Engineer: The target is large ribosomal subunit protein bL25 from Clostridiaceae, with this sequence: MQIEARLREKISKTENHRLRKQGRLPAVIYGLNKQNFNIEVAMADVFEVLKHDGPHAVVDLNVNGAHENAIIKDIQRDPIDGKVLHIDFERIEGNKKVHTKVPINFTGEEYLKSRGLLIQKEISYVEVDAPADRIPKNITIDVSSITGSYKVTLKDVEIAEEIAIDLPENATIAQIYYYKEQVEQDTKEVQSE

Our first reference, the design to beat, is a 63-residue minibinder: NEMIEEIKKLLREMMEKHPGADFEELYYLFNKIMKEFGLMDYNDPDRKYLLKYFPKLFQEFNQ

Computed backbone of the complex, before any changes:
């Protein structure tokens, strides 16, 4: 996932507080014997990454137009309320093996709706071990040809051999089912209350 | 798009009902609204658009 970042000129507790009130987070980027930068990033981008890729995500940092591959190295949280205060990004080499989460992307969902089908996404990411430069931004599963109830598993995934996916073969990634089946289930639950 | 405009109204109502909430608290509520409209896929263009709109709305209510 990509994160927009801007270089910071003023570094202080007061400025950090101001940034957070504006929906931004103070951060640093370091490593690979390059200059360390104090940056600021949008909270929306960070929280989206943390939600979908986890606390050790590999990201594409766009620092004032310069792209850097980095991993989330550390997340500083308030010990009382657990809110994110600061993030450390470490630059990574493309050939270094990393353990990270890769999001699952579904294509062709519009064809499901036209057939009266819904998709329940049970797993939004998979944990992988791969060289950093071989990690895909997402794992794409095309559901456009599915015409009935269907259980999506790893056998519906095509991926390079050097990428090791940490998920059981029979784990449900998504369940595709008829819309009327979902409506009937919701109705029963409401009536029983 | 009518769905997007409805969601924008709900996001504004959310801001009005939670004065003084910080961005992280409102992000949690944002995701509850996304779930109600089936916008849980972070690659969904509508989700991405609303995720850019949401911080702008936050700034309006905290200025």
């Amino acid at each position: 996932m990509q994160i927009e970042a801007r270089l910071r000129e003023k570094i202080s507790k007061t400025e950090n507080h101001r940034l957070r009130k504006q929906g931004r987070l103070p951060a640093v980027i370091y490593g690979l014997n390059k200059q360390n930068f104090n940056i600021e990033v949008a909270m929306a981008d960070v929280f989206e990454v943390l939600k979908h890729d986890g606390p050790h995500a590999v990201v594409d940092l766009n620092v004032n137009g310069a792209h850097e591959n980095a991993i989330i190295k550390d997340i500083q949280r308030d010990p009382i309320d657990g809110k994110v205060l600061h993030i450390d990004f470490e630059r990574i080499e493309g050939n270094k093996k990393v353990h990270t989460k890769v999001p699952i992307n579904f294509t062709g969902e519009e064809y499901l709706k036209s057939r009266g089908l819904l998709i329940q996404k049970e797993i939004s990411y998979v944990e992988v071990d791969a060289p950093a430069d071989r990690i895909p931004k997402n794992i794409t599963i095309d559901v456009s040809s599915i015409t009935g109830s269907y259980k999506v598993t790893l056998k519906d995934v095509e991926i390079a051999e050097e990428i090791a996916i940490d998920l059981p073969e029979n784990a449900t990634i998504a369940q595709i089912y008829y819309y009327k089946e979902q409506v009937e289930q919701d109705t029963k639950e409401v009536q029983s209350e | 798009n009518e769905m997007i405009e409805e969601i924008k109204k709900l996001l504004r109502e959310m801001m009005e009902k939670h004065p003084g909430a910080d961005f992280e608290e409102l992000y949690y509520l944002f995701n509850k609204i996304m779930k109600e409209f089936g916008l849980m896929d972070y690659n969904d263009p509508d989700r991405k658009y609303l995720l850019k709109y949401f911080p702008k709305l936050f700034q309006e209510f905290n200025q």

What is the site like?

Analyst: It is largely helical, mixing nonpolar target residues such as M43 and F47 with charged ones such as K21, E48, K51, D53 and, in a loop, K83. Every structure and effect here is computed rather than measured.

Engineer: What do Y to S at binder position 42 and R to N at position 47 do to the interaction?

Analyst: They are predicted to loosen it. Position 42 lies in a loop and 47 in helix 3. Neither this mutant nor the reference docks reliably, so contacts offer no explanation.

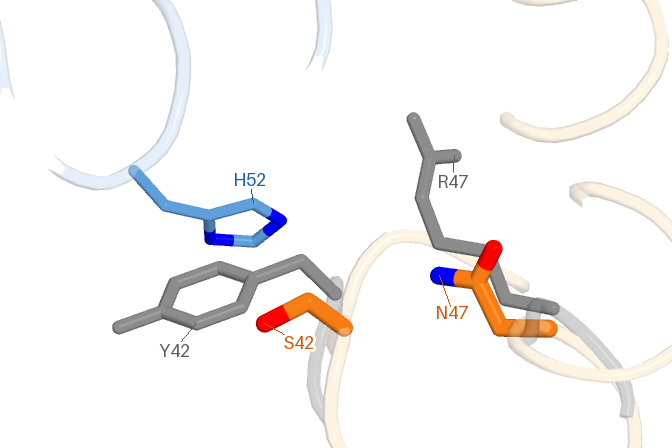
Swaps to S42 and N47 near target H52, with the old binder overlaid on the new pose, old side chains gray, new ones orange and target residues blue. In every panel, a dashed line is a polar contact in that particular model; only those that persist from model to model count as bonds in the text.

Engineer: Is affinity likely to rise or fall with D to Y at position 22, F to W at 58 and Q to M at 63?

Analyst: Likely neither; predicted affinity holds and the reference stays. With these swaps in two loops and helix 3, the binder's placement remains uncertain.

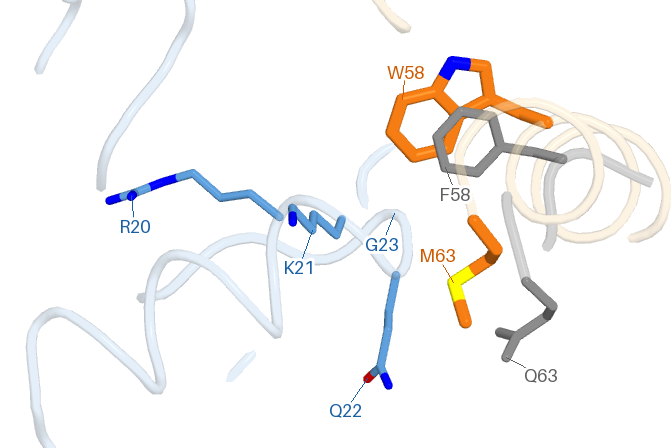
Swaps to W58 and M63, with target R20, K21, Q22 and G23.

Engineer: Does a mutant with E to D at position 25 and R to Y at 47 retain less affinity?

Analyst: No, it is predicted to hold more, and becomes the reference. A defined pose appears: D25 in helix 2 forms a salt bridge with target K83, while Y47 rests against target E48 and hydrogen-bonds to it. Either swap could be responsible.

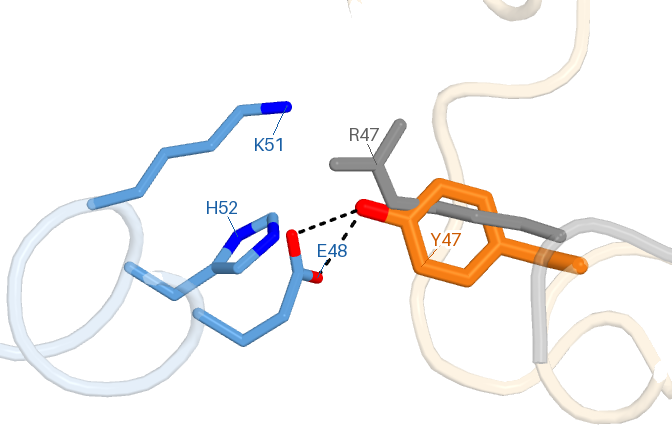
R to Y at position 47, with target E48, K51 and H52.

Engineer: For tighter binding, is E to F at position 24 with Y to F at 42 worth synthesizing?

Analyst: No, predicted binding is far worse, and the pose becomes unreliable. E24 in helix 2 lies against target F47 and K83 and hydrogen-bonds to the target's V84 backbone, which a phenylalanine side chain cannot do. That may matter, though Y42, touching target M1, also changes.

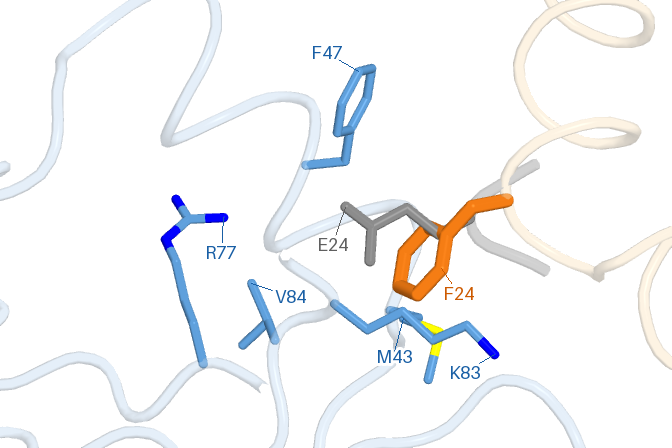
E to F at position 24, with target F47, K83 and V84.

Engineer: How do D to E at position 25 and N to S at 31 affect the interaction?

Analyst: They loosen it greatly in the prediction, leaving no dependable placement. In the reference's helix 2, D25 pairs with target K83 and N31 hydrogen-bonds to target K51. Altered side-chain reach may upset either.

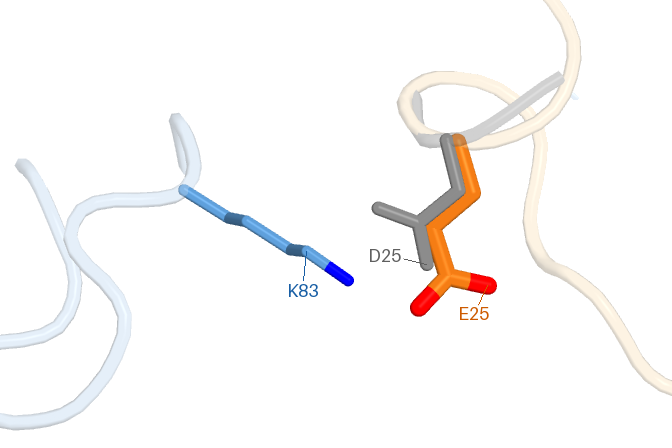
D to E at position 25, overlaid on the earlier pose beside target K83.

Engineer: Do D to E at position 22 and Y to H at 47 gain or lose affinity?

Analyst: A large loss is expected. Docking becomes uncertain, and with it the salt bridge from loop residue D22 to target K83 and Y47's hydrogen bond to target E48. A longer acid or smaller ring may fit poorly.

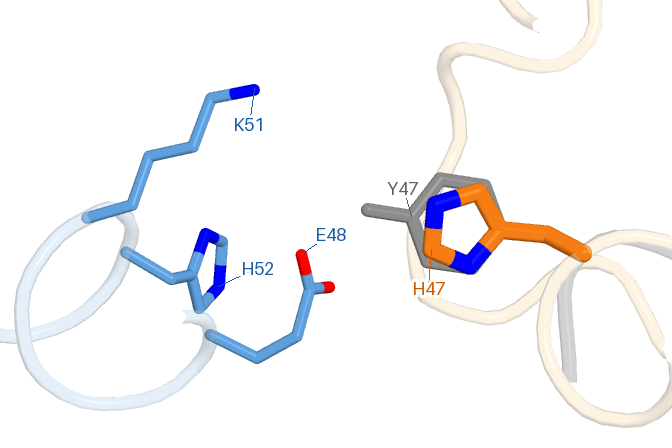
Y to H at position 47, with target E48, K51 and H52.

Engineer: Is less affinity retained with Y to R at position 27 and N to T at 62?

Analyst: Yes, far less is predicted, without a settled pose. Y27 in helix 2 packs against target F47 and E48 and hydrogen-bonds to the latter, whereas N62 in helix 3 only grazes target K21. Losing the tyrosine seems the likelier cause.

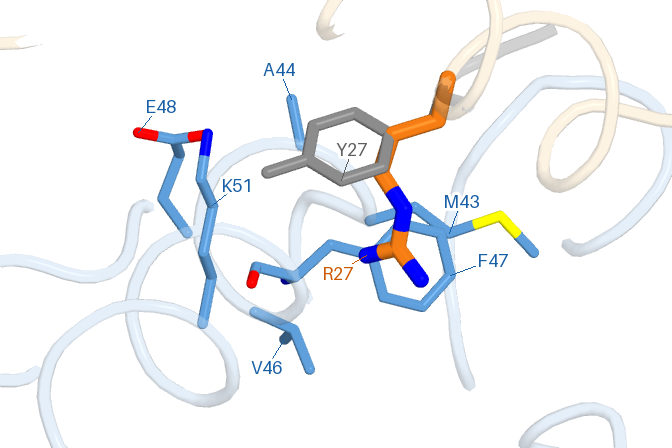
Y to R at position 27, overlaid on the earlier pose near target F47 and E48.

Engineer: Is D to K at position 22 with E to S at 24 worth making?

Analyst: No, modelled binding is much weaker and the placement unclear. Lysine puts a positive charge where D22 pairs with target K83, and serine may be too short to reach the target's V84 backbone.

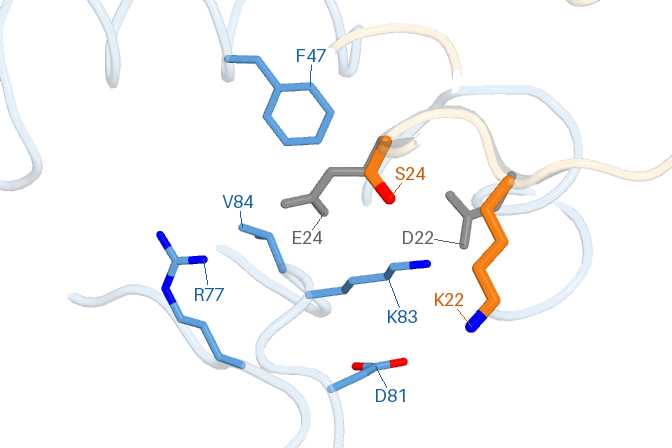
Swaps to K22 and S24, overlaid on the earlier pose near target F47, K83 and V84.

Engineer: What happens with D to E at position 22, Y to L at 47 and F to H at 58?

Analyst: The predicted interaction loosens sharply, with no trustworthy pose. Leucine cannot reproduce Y47's hydrogen bond to target E48. D22's pairing with target K83 and F58's packing against target K21, Q22 and G23 may also suffer.

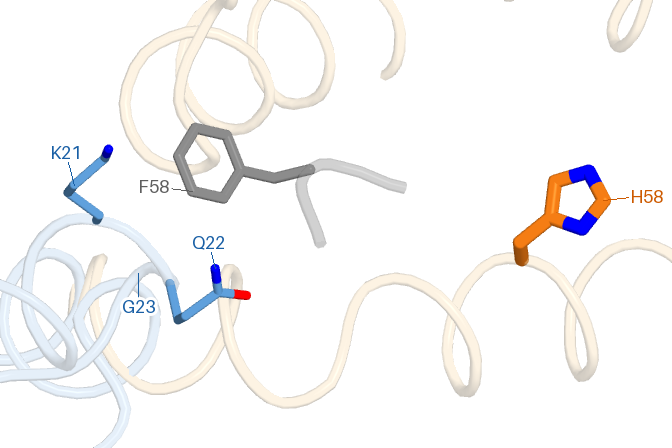
F to H at position 58, overlaid on the earlier pose beside target K21, Q22 and G23.

Engineer: Should affinity rise or fall with E to Q at position 24 and Y to R at 42?

Analyst: It is predicted to rise, making this the reference. Q24 keeps the glutamate's contacts and adds target M43; a neutral amide may suit those nonpolar surroundings. Position 42 trades target M1 for packing against target H52 and a salt bridge with target D53. Y47 also gains a hydrogen bond to target H52. The swaps' contributions cannot be separated.

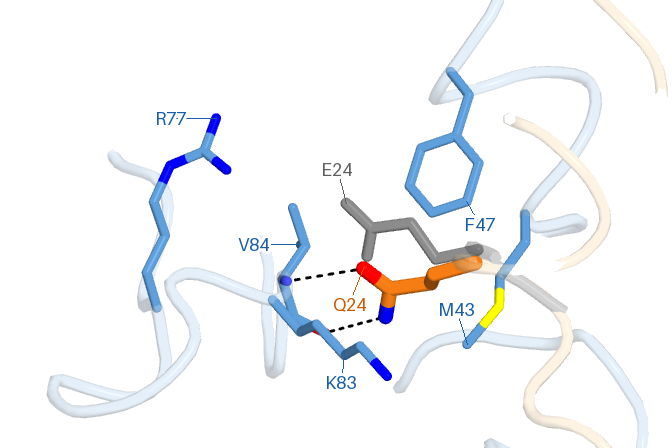
E to Q at position 24, with target M43, F47, K83 and V84.

Engineer: Do L to A at position 10, Y to V at 28 and L to G at 50 leave less affinity?

Analyst: No, more is predicted, and all three carry forward. These positions, one per helix, have no persistent target contact before or after, and Y47 loses its bond to target H52. The contacts don't explain the gain.

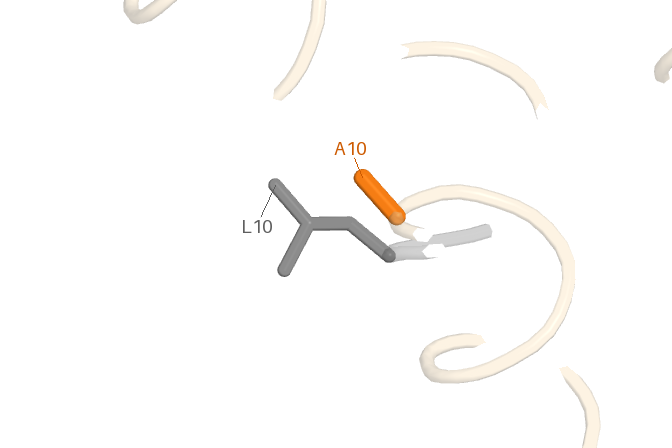
L to A at position 10, with the old binder overlaid on the new pose and no target residue close enough to draw.

Engineer: Does Q to E at position 24 with D to E at 25 merit synthesis?

Analyst: No, it is expected to bind far worse. E25 still pairs with target K83. E24 keeps the backbone hydrogen bond but loses the packing Q24 now has against target M43 and V84. Both mutants that lengthen D25 fare badly, though neither isolates that swap.

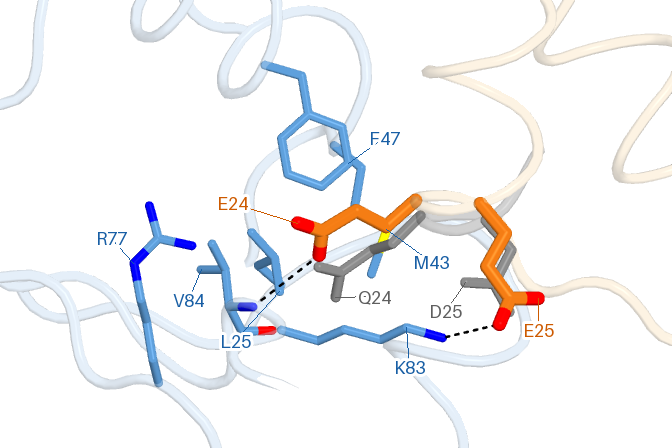
Swaps to E24 and E25, with target M43, F47, K83 and V84.

Engineer: What do E to K at position 6 and N to S at 31 do?

Analyst: They tighten the predicted interaction, giving a new reference. Position 6 in helix 1 makes no lasting target contact either way. S31 merely brushes target K51, which loses its hydrogen bonds to binder N31 and Y47. The gain is unexplained, but those bonds appear dispensable.

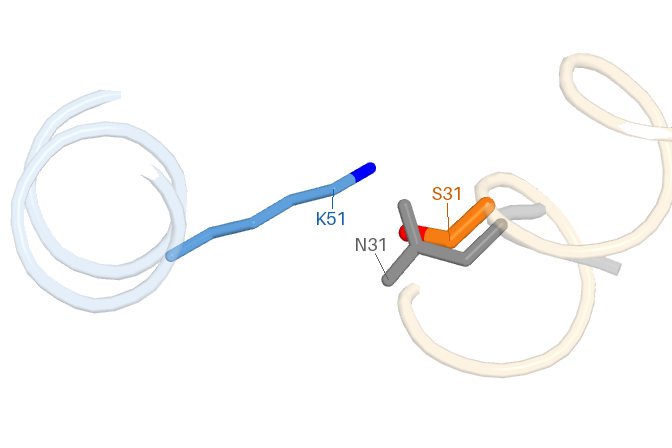
N to S at position 31, with target K51.

Engineer: Is affinity gained or lost with N to F at position 43 and Y to F at 49?

Analyst: The prediction is a heavy loss. Neither loop position 43 nor position 49 in helix 3 consistently meets the target in either design, so contacts give no reason.

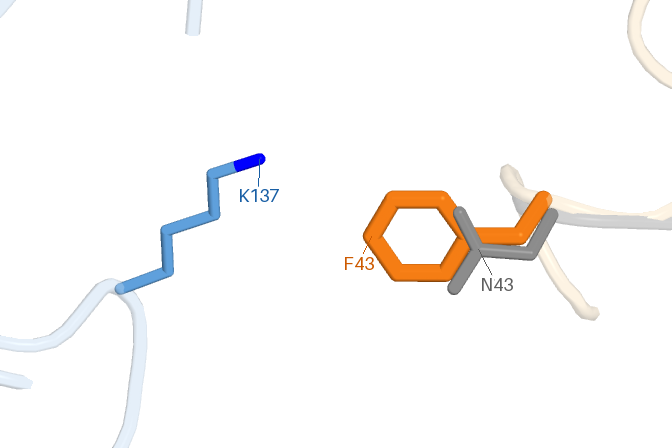
N to F at position 43, with target K137.

Engineer: Does F to Y at position 23 with S to W at 31 retain less affinity?

Analyst: Yes, much less, as modelled. Y23 in helix 2 keeps the contacts with target G23, M43, A44 and F47, and W31 leans on target K51. Binder P55 gains contact with target A44, and binder Q59 bonds to the target's Q22 backbone. However, Y27 and Y47 lose their hydrogen bonds to target E48, and R42 its bridge to target D53. Added bulk may shift the binder.

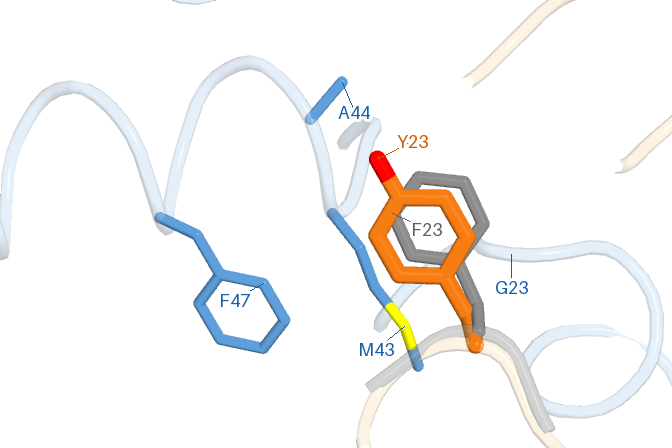
F to Y at position 23, with target G23, M43, A44 and F47.

Engineer: Is S to R at position 31 with F to Y at 58 worth synthesizing?

Analyst: No, computed binding is far poorer, and docking turns uncertain. Arginine may repel target K51, which S31 skims, or the added hydroxyl may disturb F58's fit against target K21 and Q22.

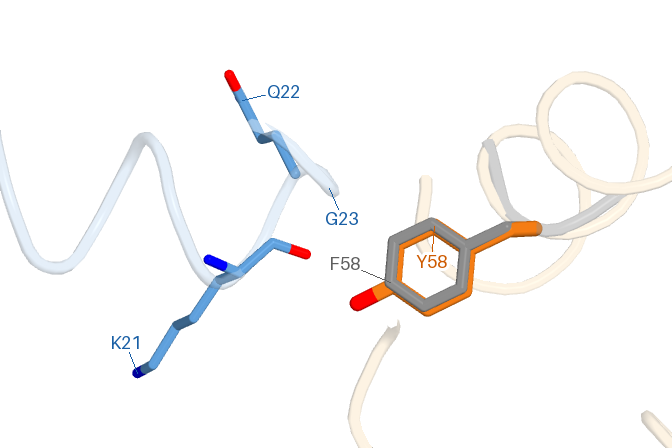
F to Y at position 58, overlaid on the earlier pose near target K21, Q22 and G23.

Engineer: Which design comes out best?

Analyst: The reference carrying K6, A10, Q24, D25, V28, S31, R42, Y47 and G50. It has a confidently modelled interface and is predicted to bind far better than the start: NEMIEKIKKALREMMEKHPGADFQDLYVLFSKIMKEFGLMDRNDPDYKYGLKYFPKLFQEFNQ

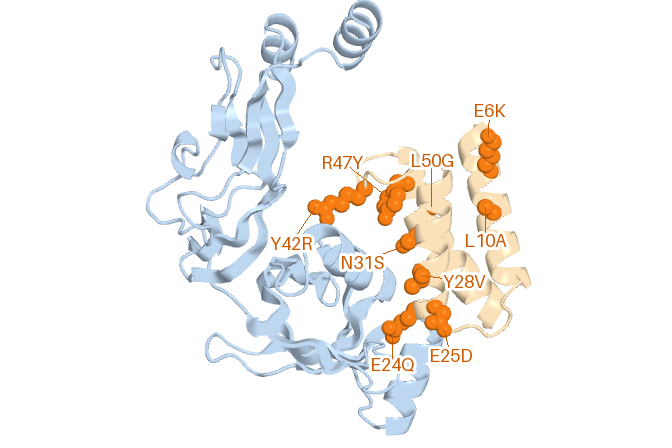
The final complex, target pale blue and binder pale orange, with side chains that differ from the start as orange spheres.

Engineer: What does this target want from a binder?

Analyst: The predictions favor short acids at binder positions 22 and 25 for target K83, and a neutral amide at 24 reaching the target's V84 backbone. Binder rings F23 and Y27 cover the patch around target F47, while tyrosines at 27 and 47 hydrogen-bond to target E48, with binder L51 packed alongside. Arginine at 42 pairs with target D53, and phenylalanine at 58 lies against target K21 and Q22.

They disfavor positive charge at 22, a longer acid at 22 or 25, replacing either tyrosine, and extra bulk at 23, 31 or 58. Since the swaps come in groups, each preference remains an inference.